# Tuning a minibinder against a DUF1499 protein

The target, a DUF1499 domain-containing protein from Flavobacteriaceae: MYQSEICIFLFYFKRHQNTMAKSYSEVIQLNDSFEITKQKVEEALVKSRFKGSRWVEQQQAYYSETAVTLWSWGEDILVRLQKKDEGTEVQFSSTCKLATQIIDWGKNKKNATIFVSSLHGS

The starting binder, 64 residues long: NSPRERWKRKLRRLIKEAKKVIKMFDRKEKEARRKGDKEGVKEYALMRLQMKLHLKNYKKALAQ

Predicted structure:
Amino acid sequence: MYQSEICIFLFYFKRHQNTMAKSYSEVIQLNDSFEITKQKVEEALVKSRFKGSRWVEQQQAYYSETAVTLWSWGEDILVRLQKKDEGTEVQFSSTCKLATQIIDWGKNKKNATIFVSSLHGS
Amino acid sequence: NSPRERWKRKLRRLIKEAKKVIKMFDRKEKEARRKGDKEGVKEYALMRLQMKLHLKNYKKALAQ
Repeated sequence: MYQSEICIFLFYFKRHQNTMAKSYSEVIQLNDSFEITKQKVEEALVKSRFKGSRWVEQQQAYYSETAVTLWSWGEDILVRLQKKDEGTEVQFSSTCKLATQIIDWGKNKKNATIFVSSLHGS
Repeated sequence: NSPRERWKRKLRRLIKEAKKVIKMFDRKEKEARRKGDKEGVKEYALMRLQMKLHLKNYKKALAQ
């Protein structure tokens, strides 16, 4: 069972050349108002199973974390919201907590993929 | 089972698995070297180094 996870993970690693990055960011534009978007983001963070989500007023962002695993010491998840003329911009980032993390194993991008899927009502 | 005991059991499990993964990357690096696969040697050596750093951190956390 554990060997199967290692093989799948290594296969994924070799297919994604940006797995050396310590951080990944993605911008999502929604048509919803700021308050509706804030609600959707909060729900998406729970659905993504990110830990300890909390709103940080001064950053206009949610902060969350991921668990320690074999592959990482966790990531900092930051989801910044910005009201736009039409809708709301959602700025997702995932950053390795460990300063000496050289290889993120594609985890930061995986976190973004999970969040975006959760956000779009998957 | 307290949260601290669950965390320590998780750390012991991670230490055990990290040692296995380090051995696997070591074998794959040696295999790549024998085949003249210079890119593979670099990749597996880096993977092994990253896992050794994780192992060090798991052991440090367990000692606390």

The binder's two helices lie against a largely hydrophobic site. The target contributes a helix bearing Ile6, Leu10 and Phe13, a loop from Val68 to Trp73, and another around Gln101 to Trp105. Structures and outcomes are computed rather than measured, with binding changes reflecting how a prediction model rates each variant's interface. Every substitution is made in the binder, on the running best.

## Trial 1: R48K

Q: Binder Arg48, on helix 2, has no steady target contact. Is R48K predicted to strengthen or weaken binding?

A: Neither; predicted binding stays about the same. Lysine keeps the positive charge and likewise makes no lasting contact. The starting design remains the running best.

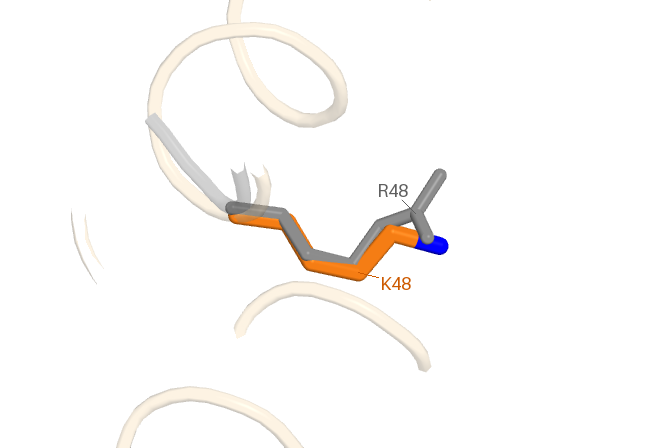
R48K, with the old side chain gray and the new orange; target residues, blue in these close-ups, are too distant to appear. Only one of the repeated predictions is pictured each time, with dashes for its possible hydrogen bonds; the text counts only contacts that most of the models share.

## Trial 2: Y58F

Q: Tyr58, on binder helix 2, hydrogen-bonds to the backbone of target Thr69 and Leu70 and rests against Trp73. Would Y58F be an upgrade?

A: Yes, a predicted upgrade, and it is carried forward. Phenylalanine gives up the hydrogen bonds but packs against target Leu70 and Trp73, while binder Glu43 gains a salt bridge to target Lys14. This greasy spot may suit a plain ring better than a hydroxyl-bearing one.

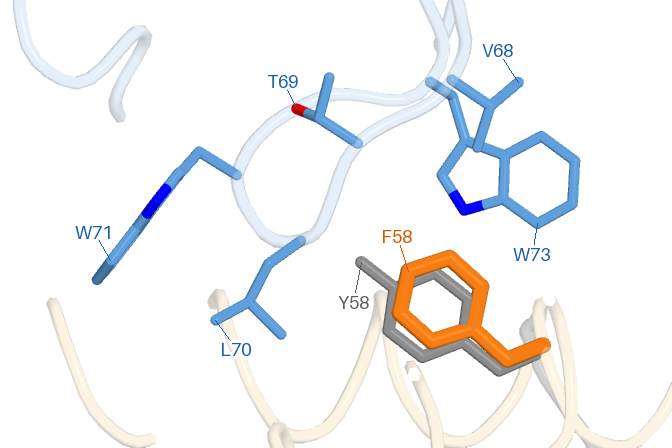
Y58F beside target Thr69, Leu70 and Trp73.

## Trial 3: F58W

Q: Binder Phe58 now contacts target Leu70 and Trp73. Would swapping the running best for F58W improve our hit?

A: No, it is a large predicted setback. Tryptophan keeps both contacts and adds Thr69, but binder Met24 loses target Ile6, and binder Met47 loses Leu10 and Ile103. The bulkier ring may disturb the fit elsewhere.

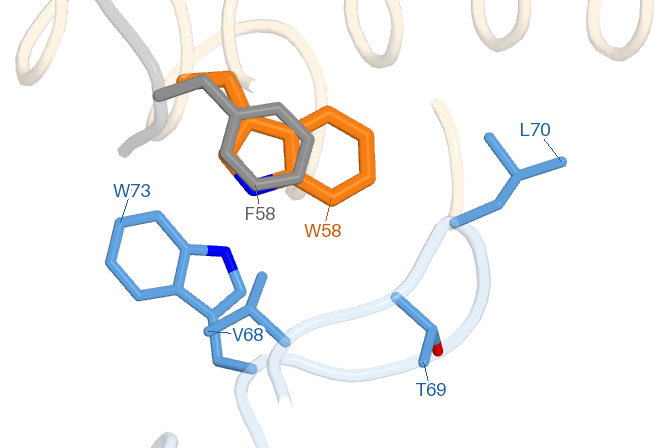
F58W with target Thr69, Leu70 and Trp73.

## Trial 4: K10S and F25Y

Q: On binder helix 1, Lys10 hydrogen-bonds to the target's Val68 backbone, and Phe25 meets target Leu10 and Trp105. Would K10S with F25Y make the binder better?

A: Probably not; it looks far worse, and the model cannot place the binder reliably. Serine may be too short for the hydrogen bond, or tyrosine's hydroxyl unwelcome among nonpolar neighbors; the pair cannot be separated.

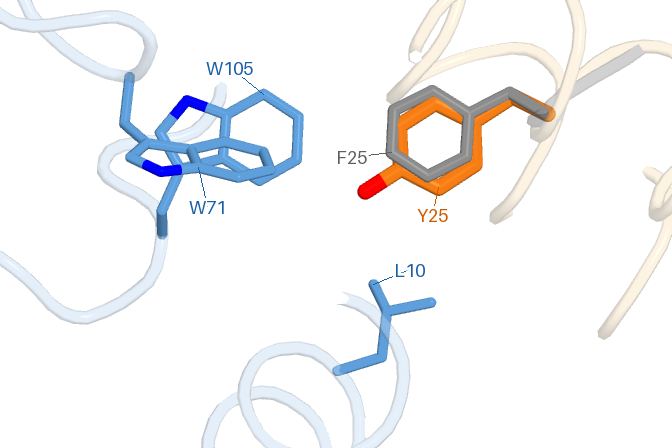
F25Y, laid onto the earlier pose, near target Leu10, Trp71 and Trp105.

## Trial 5: F25T

Q: Binder Phe25 still leans on target Leu10 and Trp105. Does F25T outperform the running best?

A: No, it is predicted to underperform. Threonine holds no steady contact, probably being too small to reach the surface the ring covers. New packing by binder Met47 and Leu49 does not compensate.

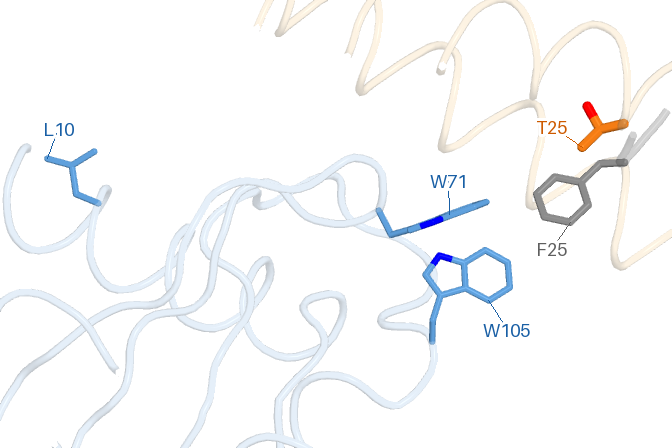
F25T with target Leu10, Trp71 and Trp105.

## Trial 6: M24V

Q: Met24, on binder helix 1, lies against target Ile6. How does M24V look for binding?

A: Unremarkable, with predicted binding about unchanged. The shorter valine only grazes target Gln3 and Ile6, suggesting that this contact contributes little. Met24 stays.

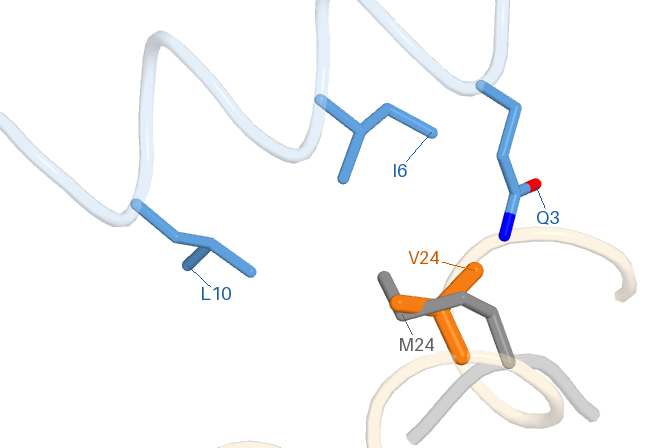
M24V near target Gln3, Ile6 and Leu10.

## Trial 7: Y44W

Q: Tyr44, on binder helix 2, just brushes target Leu10. Is Y44W predicted to strengthen or weaken binding?

A: Neither; the prediction hardly moves, and Tyr44 stays. Tryptophan also only skims Leu10, and binder Phe25 loses its contact there. Extra aromatic surface seems to buy nothing at this edge.

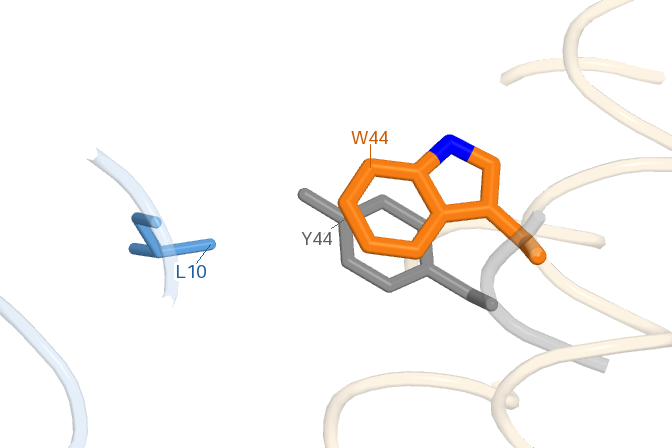
Y44W next to target Leu10.

## Trial 8: A18L

Q: Ala18, on binder helix 1, lightly touches target Leu70. Suppose someone swapped in A18L. Would that be an upgrade?

A: No, a large predicted downgrade, with no dependable bound arrangement. Alanine probably occupies a tight space where leucine would crowd Leu70 or the binder's own core.

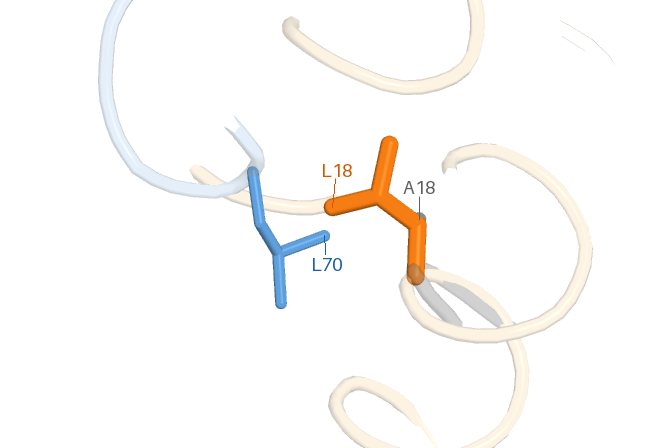
A18L, overlaid on the earlier pose, beside target Leu70.

## Trial 9: Q50V

Q: Gln50, on binder helix 2, packs against target Gln101, Ile103 and Trp105 and hydrogen-bonds to the backbone of Ile102 and Ile103. Would Q50V improve our hit?

A: No, the model predicts a major setback and settles on no trustworthy complex. Valine lacks both glutamine's reach and its amide, so it likely leaves this loop unanchored.

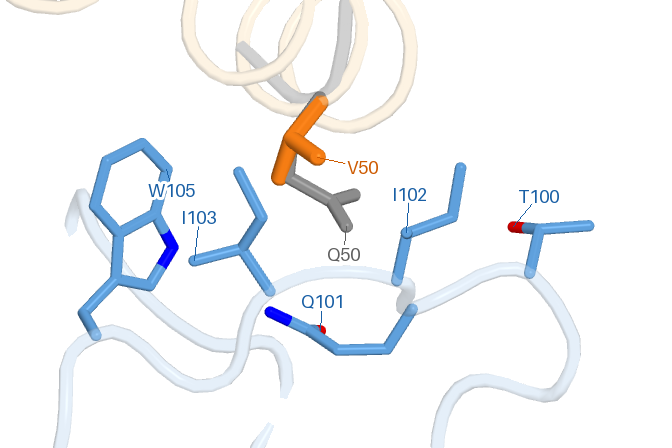
Q50V, superimposed on the earlier pose, with target Gln101, Ile102, Ile103 and Trp105.

## Trial 10: K20A and N57Q

Q: Binder Lys20, on helix 1, grazes target Tyr2, and Asn57, on helix 2, contacts target Trp73. Would K20A with N57Q make the binder better?

A: Probably, yes; it looks far better in the prediction, and both substitutions are kept. Ala20 has no steady contact, while Gln57, one carbon longer than asparagine, reaches target Leu98 as well as Trp73. Binder Ala61 also settles against Trp73, although His54 leaves it. The added reach may help, but neither substitution is tested alone.

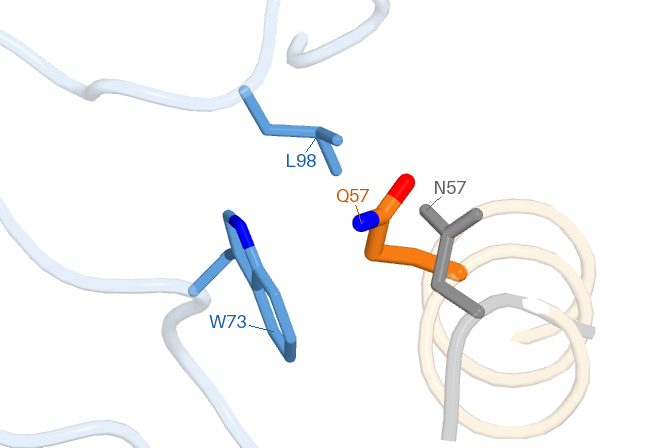
N57Q with target Trp73 and Leu98.

## Trial 11: A61I

Q: Ala61, near the end of binder helix 2, sits against target Trp73. Does A61I outperform the running best?

A: No, it is predicted to underperform badly. Isoleucine still touches Trp73, so the contacts do not explain the drop. Its branched bulk may fit poorly so close to the ring.

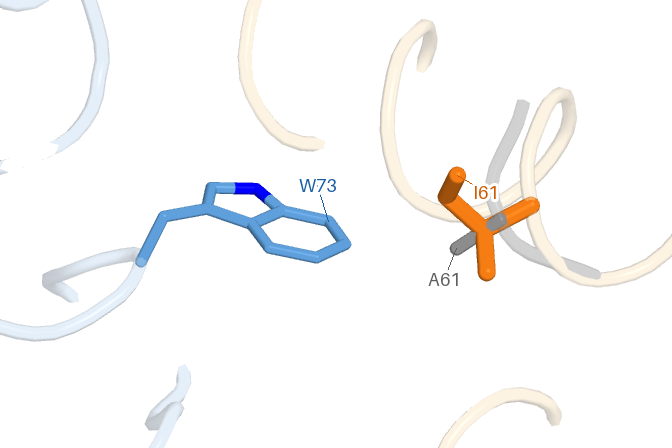
A61I beside target Trp73.

## Trial 12: L14V and V21F

Q: On binder helix 1, Leu14 packs against target Thr69 and Leu70, while Val21 skims Ile6, Leu70 and Trp71. How does L14V with V21F look?

A: Very poor; predicted binding deteriorates sharply, and the binder's placement becomes uncertain. Valine could leave a gap at 14, or phenylalanine could overfill 21; either or both may be responsible.

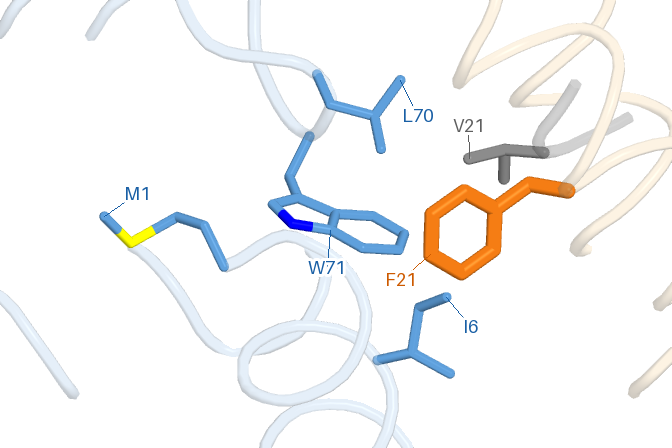
V21F among target Ile6, Leu70 and Trp71.

## Trial 13: E17Y

Q: Glu17, on binder helix 1, rests on target Leu70. Is E17Y predicted to strengthen or weaken binding?

A: It is predicted to weaken it. Tyrosine keeps Leu70 and adds target Met1 and Tyr2, while binder Met47 loses target Leu10. Engaging the target's N-terminus may come at the expense of packing elsewhere.

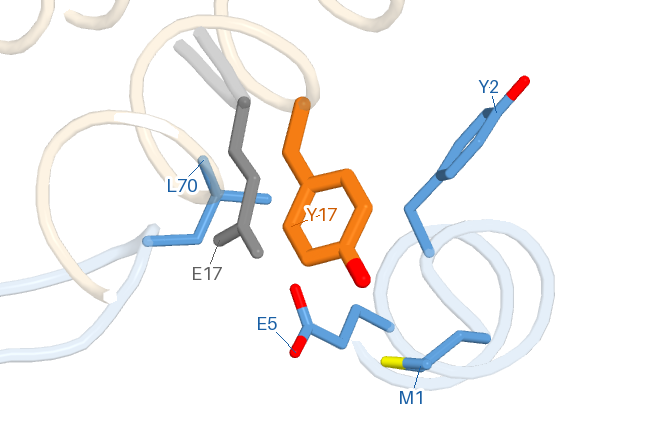
E17Y with target Met1, Tyr2 and Leu70.

## Trial 14: V21I and F58L

Q: Binder Val21 grazes target Ile6, Leu70 and Trp71, and Phe58 covers Leu70 and Trp73. Would V21I with F58L be an upgrade?

A: No, a predicted downgrade. Ile21 packs more fully against its three neighbors, but Leu58 keeps only Trp73. Binder Met51 also loses Leu70, and His54 changes partners. Thinner coverage of Leu70 is a plausible cause, though neither substitution is isolated.

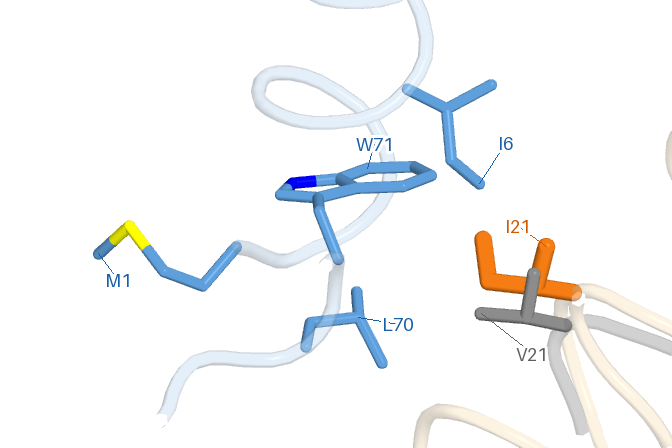
V21I near target Ile6, Leu70 and Trp71.

## Trial 15: E17D and M51L

Q: Binder Glu17 touches target Leu70, and Met51, on helix 2, nestles among Leu70, Trp71 and Trp105. Would E17D with M51L improve our hit?

A: No, a setback is predicted. Both new residues keep those partners, yet binder Met24, Phe25 and Met47 each lose a contact. The shorter aspartate or the branched leucine may subtly alter how the helices sit.

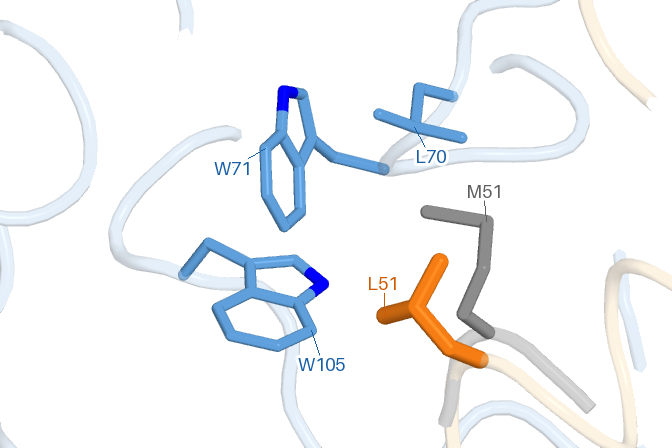
M51L amid target Leu70, Trp71 and Trp105.

## Trial 16: H54N

Q: His54, on binder helix 2, packs against target Trp71 and Trp105 and hydrogen-bonds to Gln101. Would H54N make the binder better?

A: Probably, yes; predicted binding improves, and this becomes the running best. Asparagine instead hydrogen-bonds to the backbone of target Leu70 and Trp71. Binder Leu11 now reaches Trp73, and Gln50 adds a hydrogen bond to the target's Thr100 backbone. A compact amide seems to match this loop better than a ring.

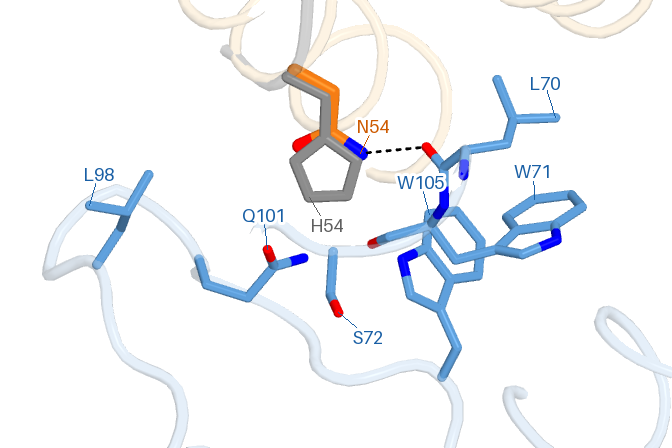
H54N with target Leu70, Trp71, Gln101 and Trp105.

## Trial 17: L14I

Q: Binder Leu14 lies against target Thr69 and Leu70. Does L14I outperform the running best?

A: No, it is expected to underperform. Isoleucine has the same partners, so the contacts offer no explanation. Branching nearer the backbone may suit the helix or this surface less well.

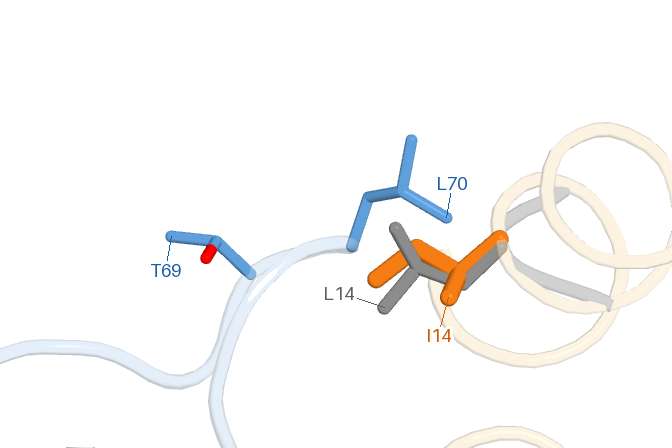
L14I beside target Thr69 and Leu70, with the old binder laid onto the new pose.

## Trial 18: Q50Y

Q: Binder Gln50 now hydrogen-bonds to the backbone of target Thr100, Ile102 and Ile103, and touches Gln101 and Trp105. How does Q50Y look?

A: Very poor; predicted binding falls steeply, and the binder shifts. Tyrosine packs against Trp71, Ile103 and Trp105 but keeps only the Ile103 hydrogen bond, while binder Leu11, Glu17 and Phe25 lose their earlier contacts. Like valine, it apparently cannot replace the amide's network.

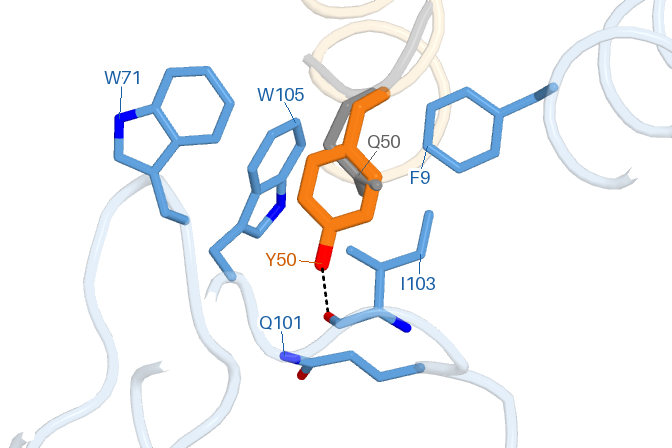
Q50Y with target Trp71, Ile103 and Trp105, the old binder overlaid on the new pose.

## Trial 19: L14N and F25L

Q: Binder Leu14 contacts target Thr69 and Leu70, and Phe25 contacts Leu10 and Trp105. Is L14N with F25L predicted to strengthen or weaken binding?

A: It is predicted to weaken it. Polar Asn14 only brushes its neighbors, Leu25 makes no lasting contact, and binder Leu11 loses Trp73. Both substitutions reduce hydrophobic packing, so either could contribute.

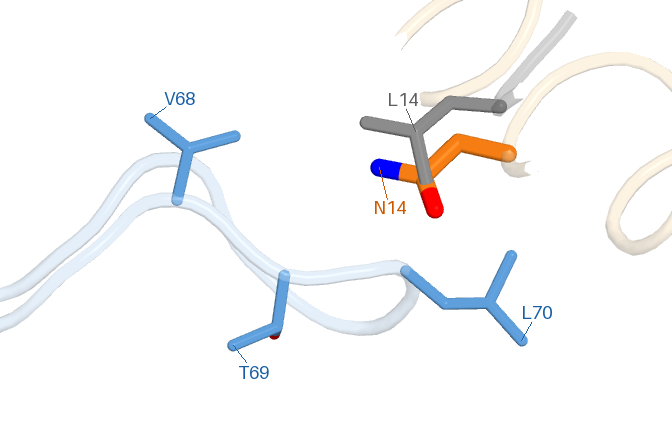
L14N near target Val68, Thr69 and Leu70.

## What this target wants from a binder

The overall best design carries K20A, H54N, N57Q and Y58F. It has a confidently modelled interface and is predicted to bind far better than the start.

Its sequence: NSPRERWKRKLRRLIKEAKAVIKMFDRKEKEARRKGDKEGVKEYALMRLQMKLNLKQFKKALAQ

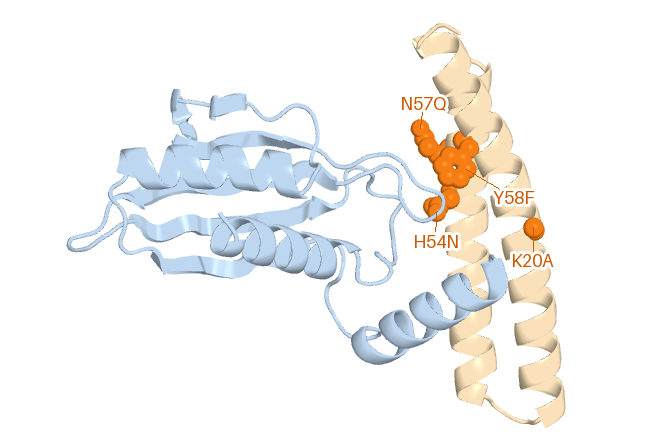
The final complex, with the target pale blue, the binder pale orange and side chains that differ from the start as orange spheres.

The predictions favor amides where binder helix 2 meets exposed loop backbone: Gln50 for target Thr100, Ile102 and Ile103, and Asn54 for Leu70 and Trp71. On helix 1, Lys10 holds a further hydrogen bond to the target's Val68 backbone, though it is never changed alone.

Around these anchors, the model prefers closely fitted hydrophobic side chains. Binder Leu14 and Phe58 cover target Leu70, Met51 meets Leu70 and Trp71, and Phe25 and Met47 span Leu10 and Trp105. Target Trp73 is surrounded by binder Trp7, Leu11, Gln57, Phe58 and Ala61, with Gln57, introduced alongside Ala20, extending to Leu98.

The predictions argue against enlarging binder Ala18 or Ala61, placing tyrosine at 17 or tryptophan at 58, shrinking Phe25, or giving up the Gln50 amide. Even isoleucine at 14 fares worse, while the substitutions tried at 24, 44 and 48 make little difference. Here, matching shape and satisfying the target's backbone appear to matter more than adding bulk.